The starting design is an antibody Fv against the RNA polymerase sigma factor SigM from Pseudonocardia.

Target sequence: MTTVDRPPRPAAPDLDEVFRRYADRLWSVALRMLGDPGEAEDAVQEAFLAALRSPGFRGDAAAGTWLHRILVNGCVDRIRAAGRRRGHTRSTTPAVASDPAGRLVTRLAVDEALARLPADQRAAVVLVDGLGYSVAETAAIVGVPPGTIKSRCARGRRRLAGFLGHLREDDR

Starting design: VH: QVQLVQSGAEVKKPGASVKVSCKASGYTFTDYNLHWVRQAPGQGLEWMGRINPYNDITKYAPRLQDRVTMTRDTSTSTVYMELSSLRSEDTAVYYCARAYFKSFDYWGQGTTVTVSS VL: DVVMTQSPLSLPVTLGQPASISCKSSQSDGIYGRRNRVNWFQQRPGQSPRRLIYEVSKRASGVPDRFSGSGSGTDFTLKISRVEAEDVGVYYCMQMDFYQATFGQGTRLEIK

A model of the two together, with the target as the first chain:
Amino acid sequence: MTTVDRPPRPAAPDLDEVFRRYADRLWSVALRMLGDPGEAEDAVQEAFLAALRSPGFRGDAAAGTWLHRILVNGCVDRIRAAGRRRGHTRSTTPAVASDPAGRLVTRLAVDEALARLPADQRAAVVLVDGLGYSVAETAAIVGVPPGTIKSRCARGRRRLAGFLGHLREDDR
Amino acid sequence: QVQLVQSGAEVKKPGASVKVSCKASGYTFTDYNLHWVRQAPGQGLEWMGRINPYNDITKYAPRLQDRVTMTRDTSTSTVYMELSSLRSEDTAVYYCARAYFKSFDYWGQGTTVTVSS
Amino acid sequence: DVVMTQSPLSLPVTLGQPASISCKSSQSDGIYGRRNRVNWFQQRPGQSPRRLIYEVSKRASGVPDRFSGSGSGTDFTLKISRVEAEDVGVYYCMQMDFYQATFGQGTRLEIK
Repeated sequence: MTTVDRPPRPAAPDLDEVFRRYADRLWSVALRMLGDPGEAEDAVQEAFLAALRSPGFRGDAAAGTWLHRILVNGCVDRIRAAGRRRGHTRSTTPAVASDPAGRLVTRLAVDEALARLPADQRAAVVLVDGLGYSVAETAAIVGVPPGTIKSRCARGRRRLAGFLGHLREDDR
Repeated sequence: QVQLVQSGAEVKKPGASVKVSCKASGYTFTDYNLHWVRQAPGQGLEWMGRINPYNDITKYAPRLQDRVTMTRDTSTSTVYMELSSLRSEDTAVYYCARAYFKSFDYWGQGTTVTVSS
Repeated sequence: DVVMTQSPLSLPVTLGQPASISCKSSQSDGIYGRRNRVNWFQQRPGQSPRRLIYEVSKRASGVPDRFSGSGSGTDFTLKISRVEAEDVGVYYCMQMDFYQATFGQGTRLEIK
């Protein structure tokens, strides 16, 4: 009786329901970015926690732009932090442990090539070329102009072509 | 201002192909995905597929996957949708639409394709 | 696979009266919340569709404030607070994921 004609109140976020709705897609993005299932799970958990701390999050927040932005930026930060731990010396020549019997580019070879990209180029290539985001959408997610996304994609693709072309060479 | 201008009406026989164009203006063509949606007479809207004009990557509705091809020409800011092996049930108005984050913000004027023997 | 179900499919309304159109989304395998992917489009007779509402409740530019969207979970609603003659047409809800878009069947609004 007291609830007649009242609009339903928004429920407080149910963390389990929010996690279930978004986790699979966000985990897929994080796995493509980080290359490690454990790191991907940690990045997704951190993104959800950051979203829940945000003043704008109400459990009806978009699974789209906003959560993806938090996740992608968290992945970029993780990649850059890992690179600083390894890259404190001169640039190293990539040491690729290739299977000489395999001339077919495998999923593992693509994942290894992606892991060699700088974080900003990897994010652009993964979002635009791998996951079907437009340049404008990726620019909004990453927080840079569309032209910057295009240049990062171009440089990232060029590096990938070099890495994968090396793996395809026979005896040259 | 954003505009999507489509090619004119087509009349085709069963078994033929049709190629509809959609010319974009008022924005950077390669920055946004373009989708195709059709509407048979008296019916609702049916999604056909999309193309990213920046990298030429496409995704098609499974029902149409073996008959539809989407291409683009960046020098003319134009997307093309080609539907082959036409049947009478392909009679429809065909729309292009610009996508941005799970929505279509601009639509073309539509192109009527009539398939009759 | 997502199915979007609209009701009613035909909606005769007296000028100046409110109108309400319901859209229900089936459960999907995707990880995205259905609330943030729901759009409403208006198609006037003989015209292409135009966007009215995106992200469940946001009005597109140039859309009068008599149009409003709401909803949660799987249930979404388009309301017109005071129907005008120019509102005649077919109204579609739509949900998009990263791979495809799914439209409701359409609701034909007519002035009686």

Every structure and binding effect here is a computational prediction, not a measurement. Numbering is sequential along each chain; binder residues carry VH or VL, and unprefixed residues are the target's.

VH D31 hydrogen-bonds along S134, V135 and A136 and forms a salt bridge with K150. CDR-H2 reaches D129 and the helix carrying K150 and R157, while CDR-H3 lays two aromatic rings against the stretch from A136 to I141. VL meets Y22, R25, A61, H68 and Y133 through CDR-L1 and CDR-L3.

The first design is VH F101Y. This CDR-H3 phenylalanine rests against E137, A140 and I141, and its backbone hydrogen-bonds to E137. With tyrosine engineered in, the target is predicted to find the binder a looser partner. The backbone bond survives, but the ring leaves A140 and I141 and touches T65. That nonpolar patch probably accommodates a hydroxyl poorly.

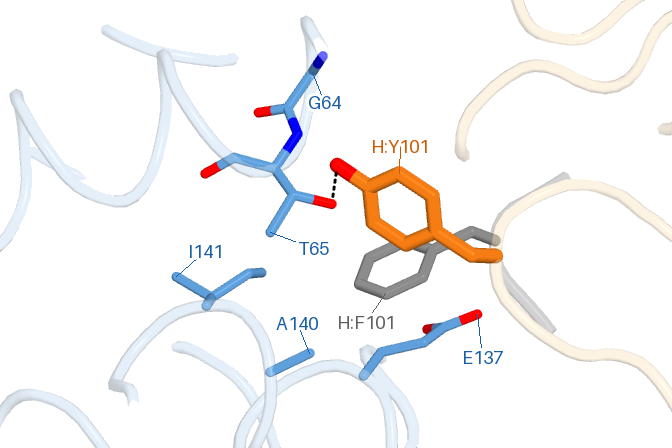
VH F101Y near G64, T65, E137, A140 and I141, with the old side chain gray, the new one orange and target residues blue. In every panel, a dashed line is a polar contact in that particular model; the discussion ignores those that don't recur across predictions.

VH N55H replaces a CDR-H2 asparagine that hydrogen-bonds to D129. When it is introduced into the starting design, predicted binding declines. The pose shifts, and the histidine lies against R157 and hydrogen-bonds to it instead. The new interaction apparently does not repay the loss of the bond to D129.

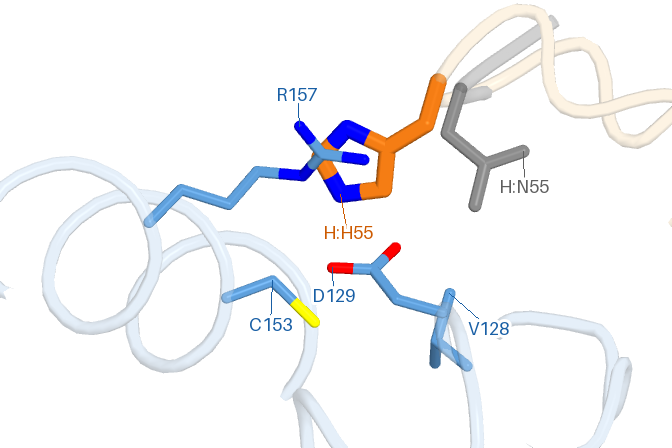
VH N55H with V128, D129, C153 and R157.

VH Y100L swaps the CDR-H3 ring covering A136 and E137 for a branched aliphatic chain. Should it be adopted, the target is expected to be held more weakly. The leucine only grazes E137, although a shift in pose brings VH D31 against P146. A broad, flat ring seems to cover this helix better.

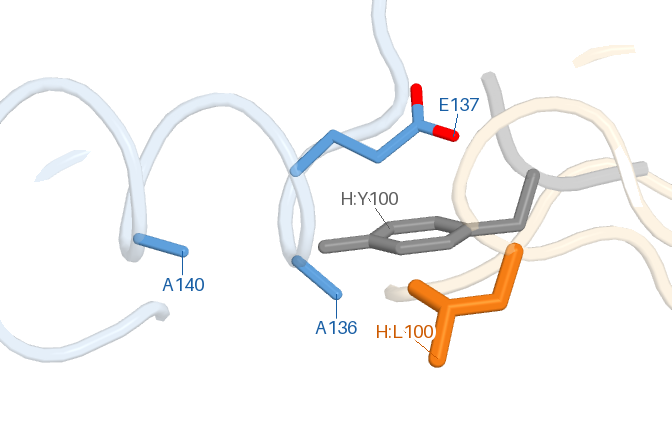
VH Y100L with A136, E137 and A140.

VH Y32F removes the hydroxyl from a CDR-H1 tyrosine that leans on A136. The modelled outcome is no real change in binding. The pose shifts, but phenylalanine keeps the contact, suggesting that the ring is what matters. The starting design remains the best design so far.

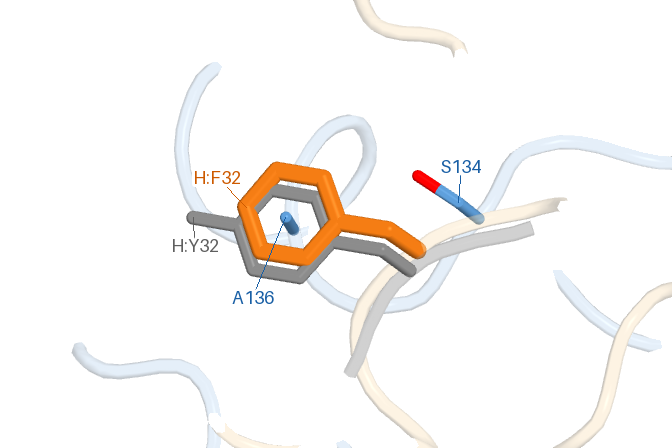
VH Y32F with S134 and A136.

VH K102F + VL R35N replaces two basic residues, in CDR-H3 and CDR-L1, neither in steady contact with the target. Tighter binding is computed for the pair. In a shifted pose, VH F102 settles against Y133 and the backbone of VL N35 hydrogen-bonds to T65. Aromatic packing, the new bond or the reduced positive charge could each help, and their shares cannot be separated. Both mutations are carried forward.

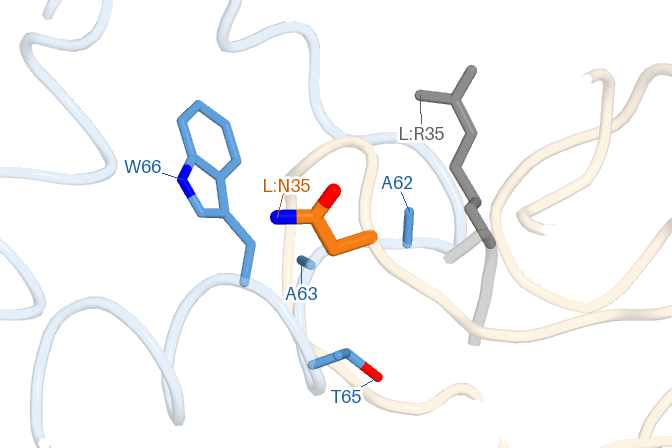
VL R35N with A62, A63, T65 and W66, the old binder overlaid on the new pose.

VL K58N changes a CDR-L2 lysine that has no lasting contact at this stage. Against the target, this form is predicted to perform on a par with the best design so far. The pose moves, but asparagine finds no partner either, which probably explains the indifference. The lysine stays.

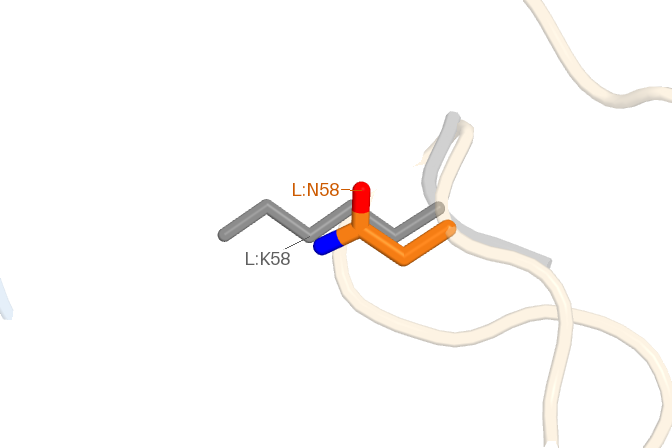
VL K58N, with no target residue close enough to draw.

VH A99E + VL K58N pairs that same mutation with a change to a CDR-H3 alanine that just brushes E137. With both engineered in, the target is expected to find the binder an unchanged partner. The pose shifts, VH E99 sits near the like charge of E137, and VL N58 again makes no steady contact. Neither appears to add an attraction, and neither is kept.

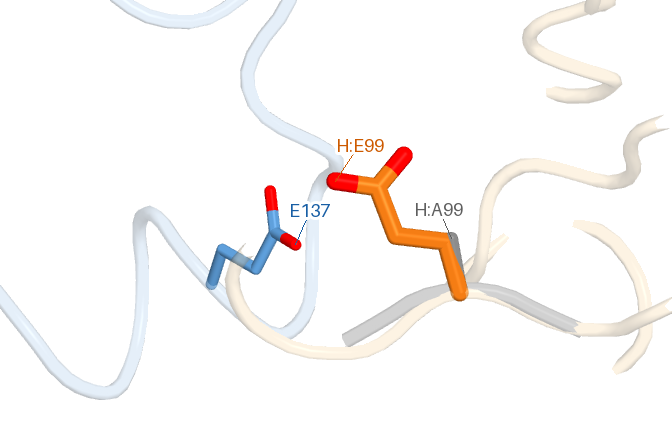
VH A99E with E137, the old binder overlaid on the new pose.

VL R37D reverses the charge of a CDR-L1 arginine lying near the similarly positive R69. When it is introduced into the best design so far, modelled binding improves. The binder takes a different pose, with the aspartate against R21 and R25 and salt-bridged to R25. Exchanging a repulsion for an attraction is the likely reason, though the rearrangement may also contribute. VL R37D joins VH K102F + VL R35N as the base for the next design.

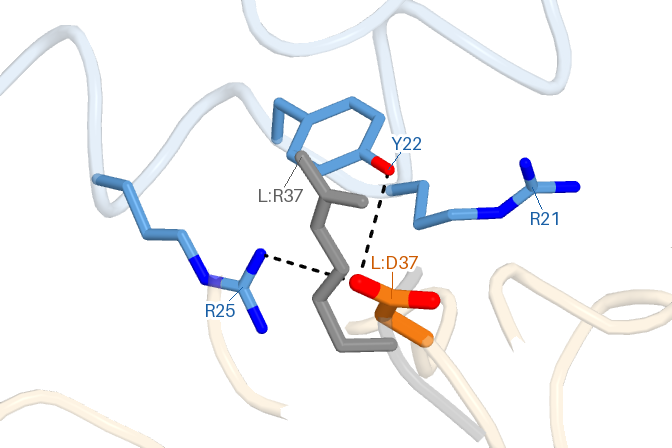
VL R37D with R21, Y22 and R25, the old binder overlaid on the new pose.

VH Y54E replaces a CDR-H2 tyrosine that touches V128, V135, K150, C153 and R157 and hydrogen-bonds to the K150 backbone. Should it be adopted, the target is predicted to be held about equally tightly. Glutamate keeps V135 and K150 and forms a salt bridge with R157, but comes close to the negative D129. Elsewhere, the backbone of VL E55 gains a hydrogen bond to R21. These gains plausibly offset the lost ring and the repulsion. The tyrosine is retained.

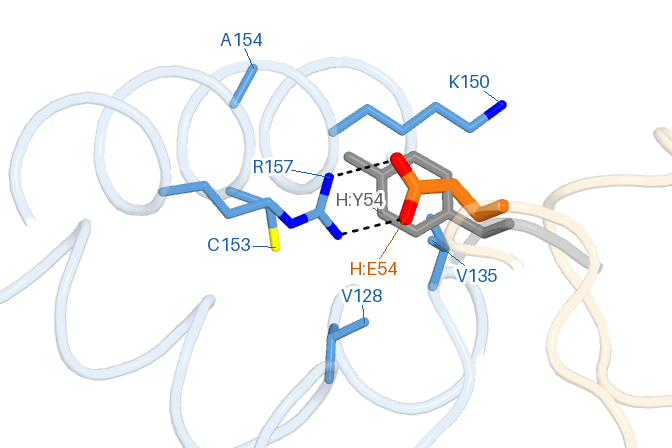
VH Y54E with V128, V135, K150, C153, A154 and R157.

VH Y54D + VL F98H puts a shorter acid at the same site and changes a CDR-L3 phenylalanine nestled against R25, S28, L131 and Y133. The computed outcome is essentially unchanged binding. VH D54 touches V135 and forms a salt bridge with R157, while VL H98 has no stable contact and VL N35 stops resting on R20 and R21. The salt bridge may compensate, but the contacts do not fully explain why so much lost packing is tolerated. The pair is set aside.

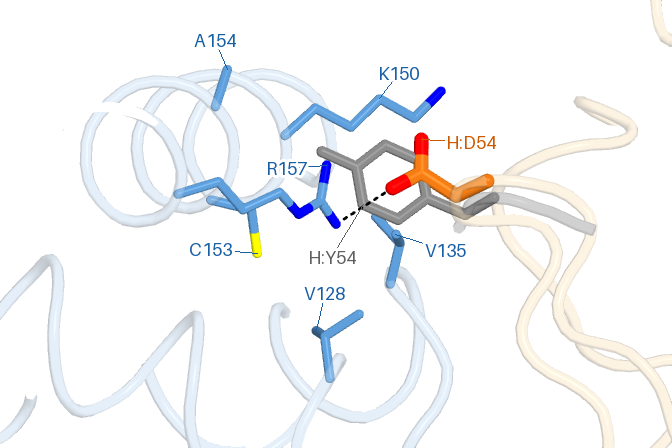
VH Y54D with V128, V135, K150, C153, A154 and R157.

VH F101L + VL E55K alters the ring that now contacts T65, Y133, E137, A140 and I141, along with a CDR-L2 glutamate that skims R21, Y22 and A61 to A63. Weaker binding is computed for this design. In a shifted pose, VH L101 keeps only E137, backbone bond included, and VL K55 scarcely reaches A61. VH D31 loses P146, VL V56 loses R21 and VL S72 loses E17. Leaving A140 and I141 echoes VH F101Y and may be the cause, but the charge reversal could share the blame.

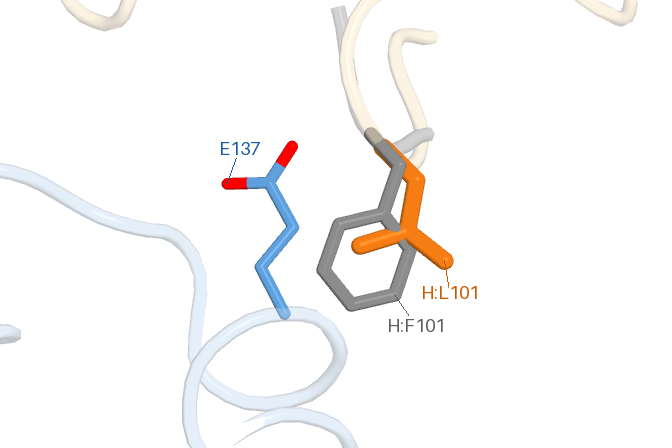
VH F101L with E137, the old binder overlaid on the new pose.

VH A99E is now tried alone, the alanine still only grazing E137. Against the target, this form is predicted to perform better than the best design so far. The local contact does not explain it, since the glutamate again sits near the negative E137. The gains appear in CDR-L1: VL Y32 hydrogen-bonds to the E41 backbone and lies against Q45, and VL R34 forms a salt bridge with D24. In exchange, VL Y32 gives up its backbone bond to D24, and VL S72 leaves E17. The benefit may be indirect and depend on context, as the earlier neutral design had VL K58N and lacked VL R37D. VH A99E is carried forward.

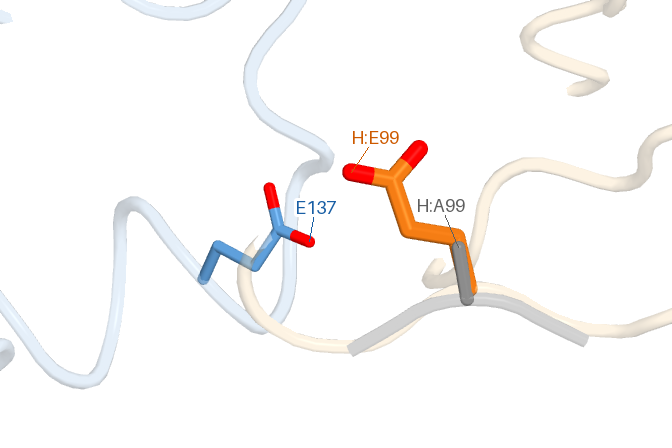
VH A99E with E137.

VL R34I replaces the arginine that pairs with D24. With isoleucine engineered in, the target is expected to find the binder a looser partner. The new side chain makes only glancing contact with R20 and D24, and VL Y32 leaves E41 and Q45 for its former backbone bond to D24. The salt bridge probably both attracts the target and helps position the loop.

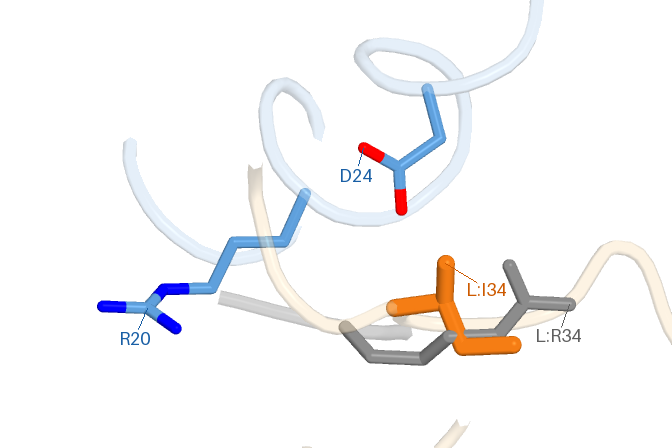
VL R34I with R20 and D24.

VL N35S shortens an asparagine that hydrogen-bonds to the E17 backbone, pairs backbone to backbone with R20, and rests on R20 and R21. When it is introduced, predicted binding holds steady. Serine hydrogen-bonds to E17 and still touches both arginines. VL E55 gains a backbone bond to R21 and VL S72 regains E17, while VL Y32 loses E41 and Q45. Either small polar residue seems to serve, and asparagine stays.

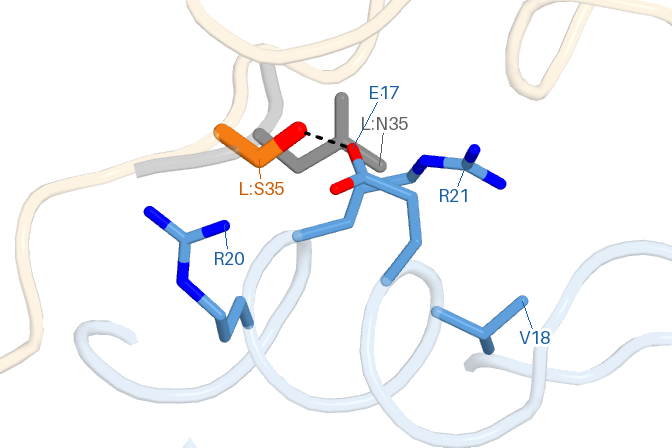
VL N35S with E17, V18, R20 and R21.

VH N33R puts a long, charged side chain where a CDR-H1 asparagine hydrogen-bonds to the G132 backbone and touches S134. Should it be adopted, the target is predicted to be held more weakly. Arginine keeps both contacts and adds a salt bridge with E137, but the pose shifts. VH D31 loses its backbone bond with V135, VH I57 leaves D129 and VH F102 leaves R25. The extra bulk probably unseats VH, at a cost that new VL contacts with A61, T65 and G132 do not cover.

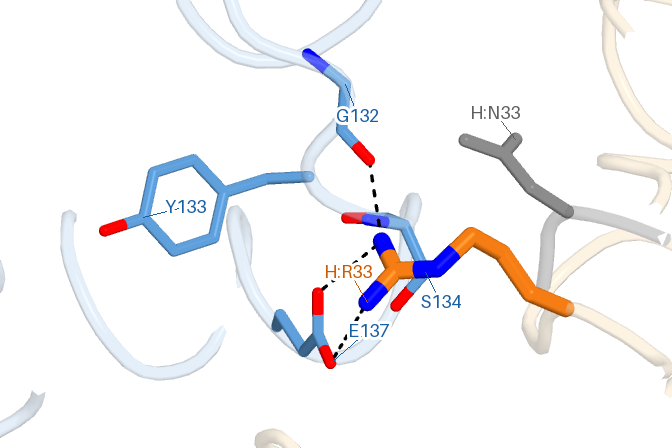
VH N33R with G132, Y133, S134 and E137.

VL N36D puts a charge on a CDR-L1 position that only brushes R21. The modelled outcome is a loss of binding strength. Aspartate finds no steady partner, VL I31 loses its backbone bond to D24 and its contact with W27, and VL Y32 loses its bond to E41. An unpaired charge here may disturb the shape of the loop.

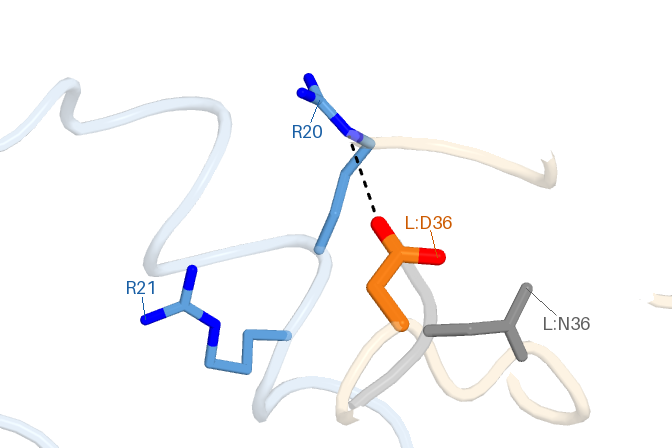
VL N36D with R20 and R21.

The best design overall is VH A99E + VH K102F + VL R35N + VL R37D, which is predicted to bind far better than the starting design.

Its sequence: VH: QVQLVQSGAEVKKPGASVKVSCKASGYTFTDYNLHWVRQAPGQGLEWMGRINPYNDITKYAPRLQDRVTMTRDTSTSTVYMELSSLRSEDTAVYYCAREYFFSFDYWGQGTTVTVSS VL: DVVMTQSPLSLPVTLGQPASISCKSSQSDGIYGRNNDVNWFQQRPGQSPRRLIYEVSKRASGVPDRFSGSGSGTDFTLKISRVEAEDVGVYYCMQMDFYQATFGQGTRLEIK

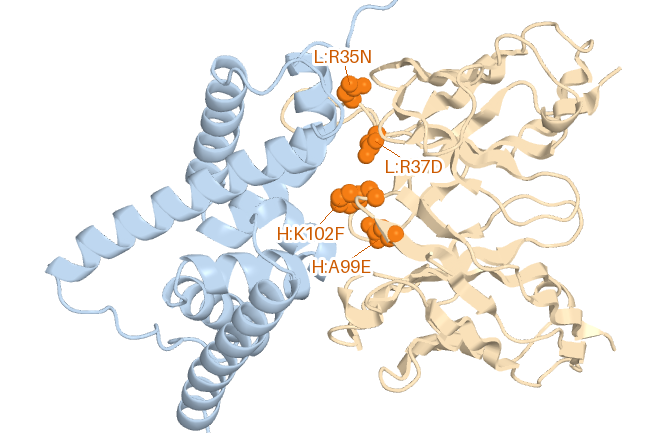
The whole final complex, with the target pale blue, the binder pale orange and side chains that differ from the start as orange spheres.

On VH, the predictions favor an aromatic CDR-H3: VH Y100 over A136 and E137, VH F101 reaching I141, and VH F102 against R25 and Y133, though the last was tested only alongside VL R35N. They favor compact polar residues at VH N33 and VH N55, bonding to G132 and D129, with the backbone bonds of VH D31 left intact. VH position 32 accepts tyrosine or phenylalanine, and VH position 54 takes either tyrosine or an acid that reaches R157. VH E99 helps in the final context, for no evident local reason.

On VL, the predictions favor charges matched to specific partners, VL D37 with R25 and VL R34 with D24, and a small polar residue at VL position 35. They disfavor trading those rings or the VL R34 charge for aliphatic side chains where this was tried, adding a hydroxyl to VH F101, enlarging the two VH asparagines, and placing an unpaired acid at VL position 36.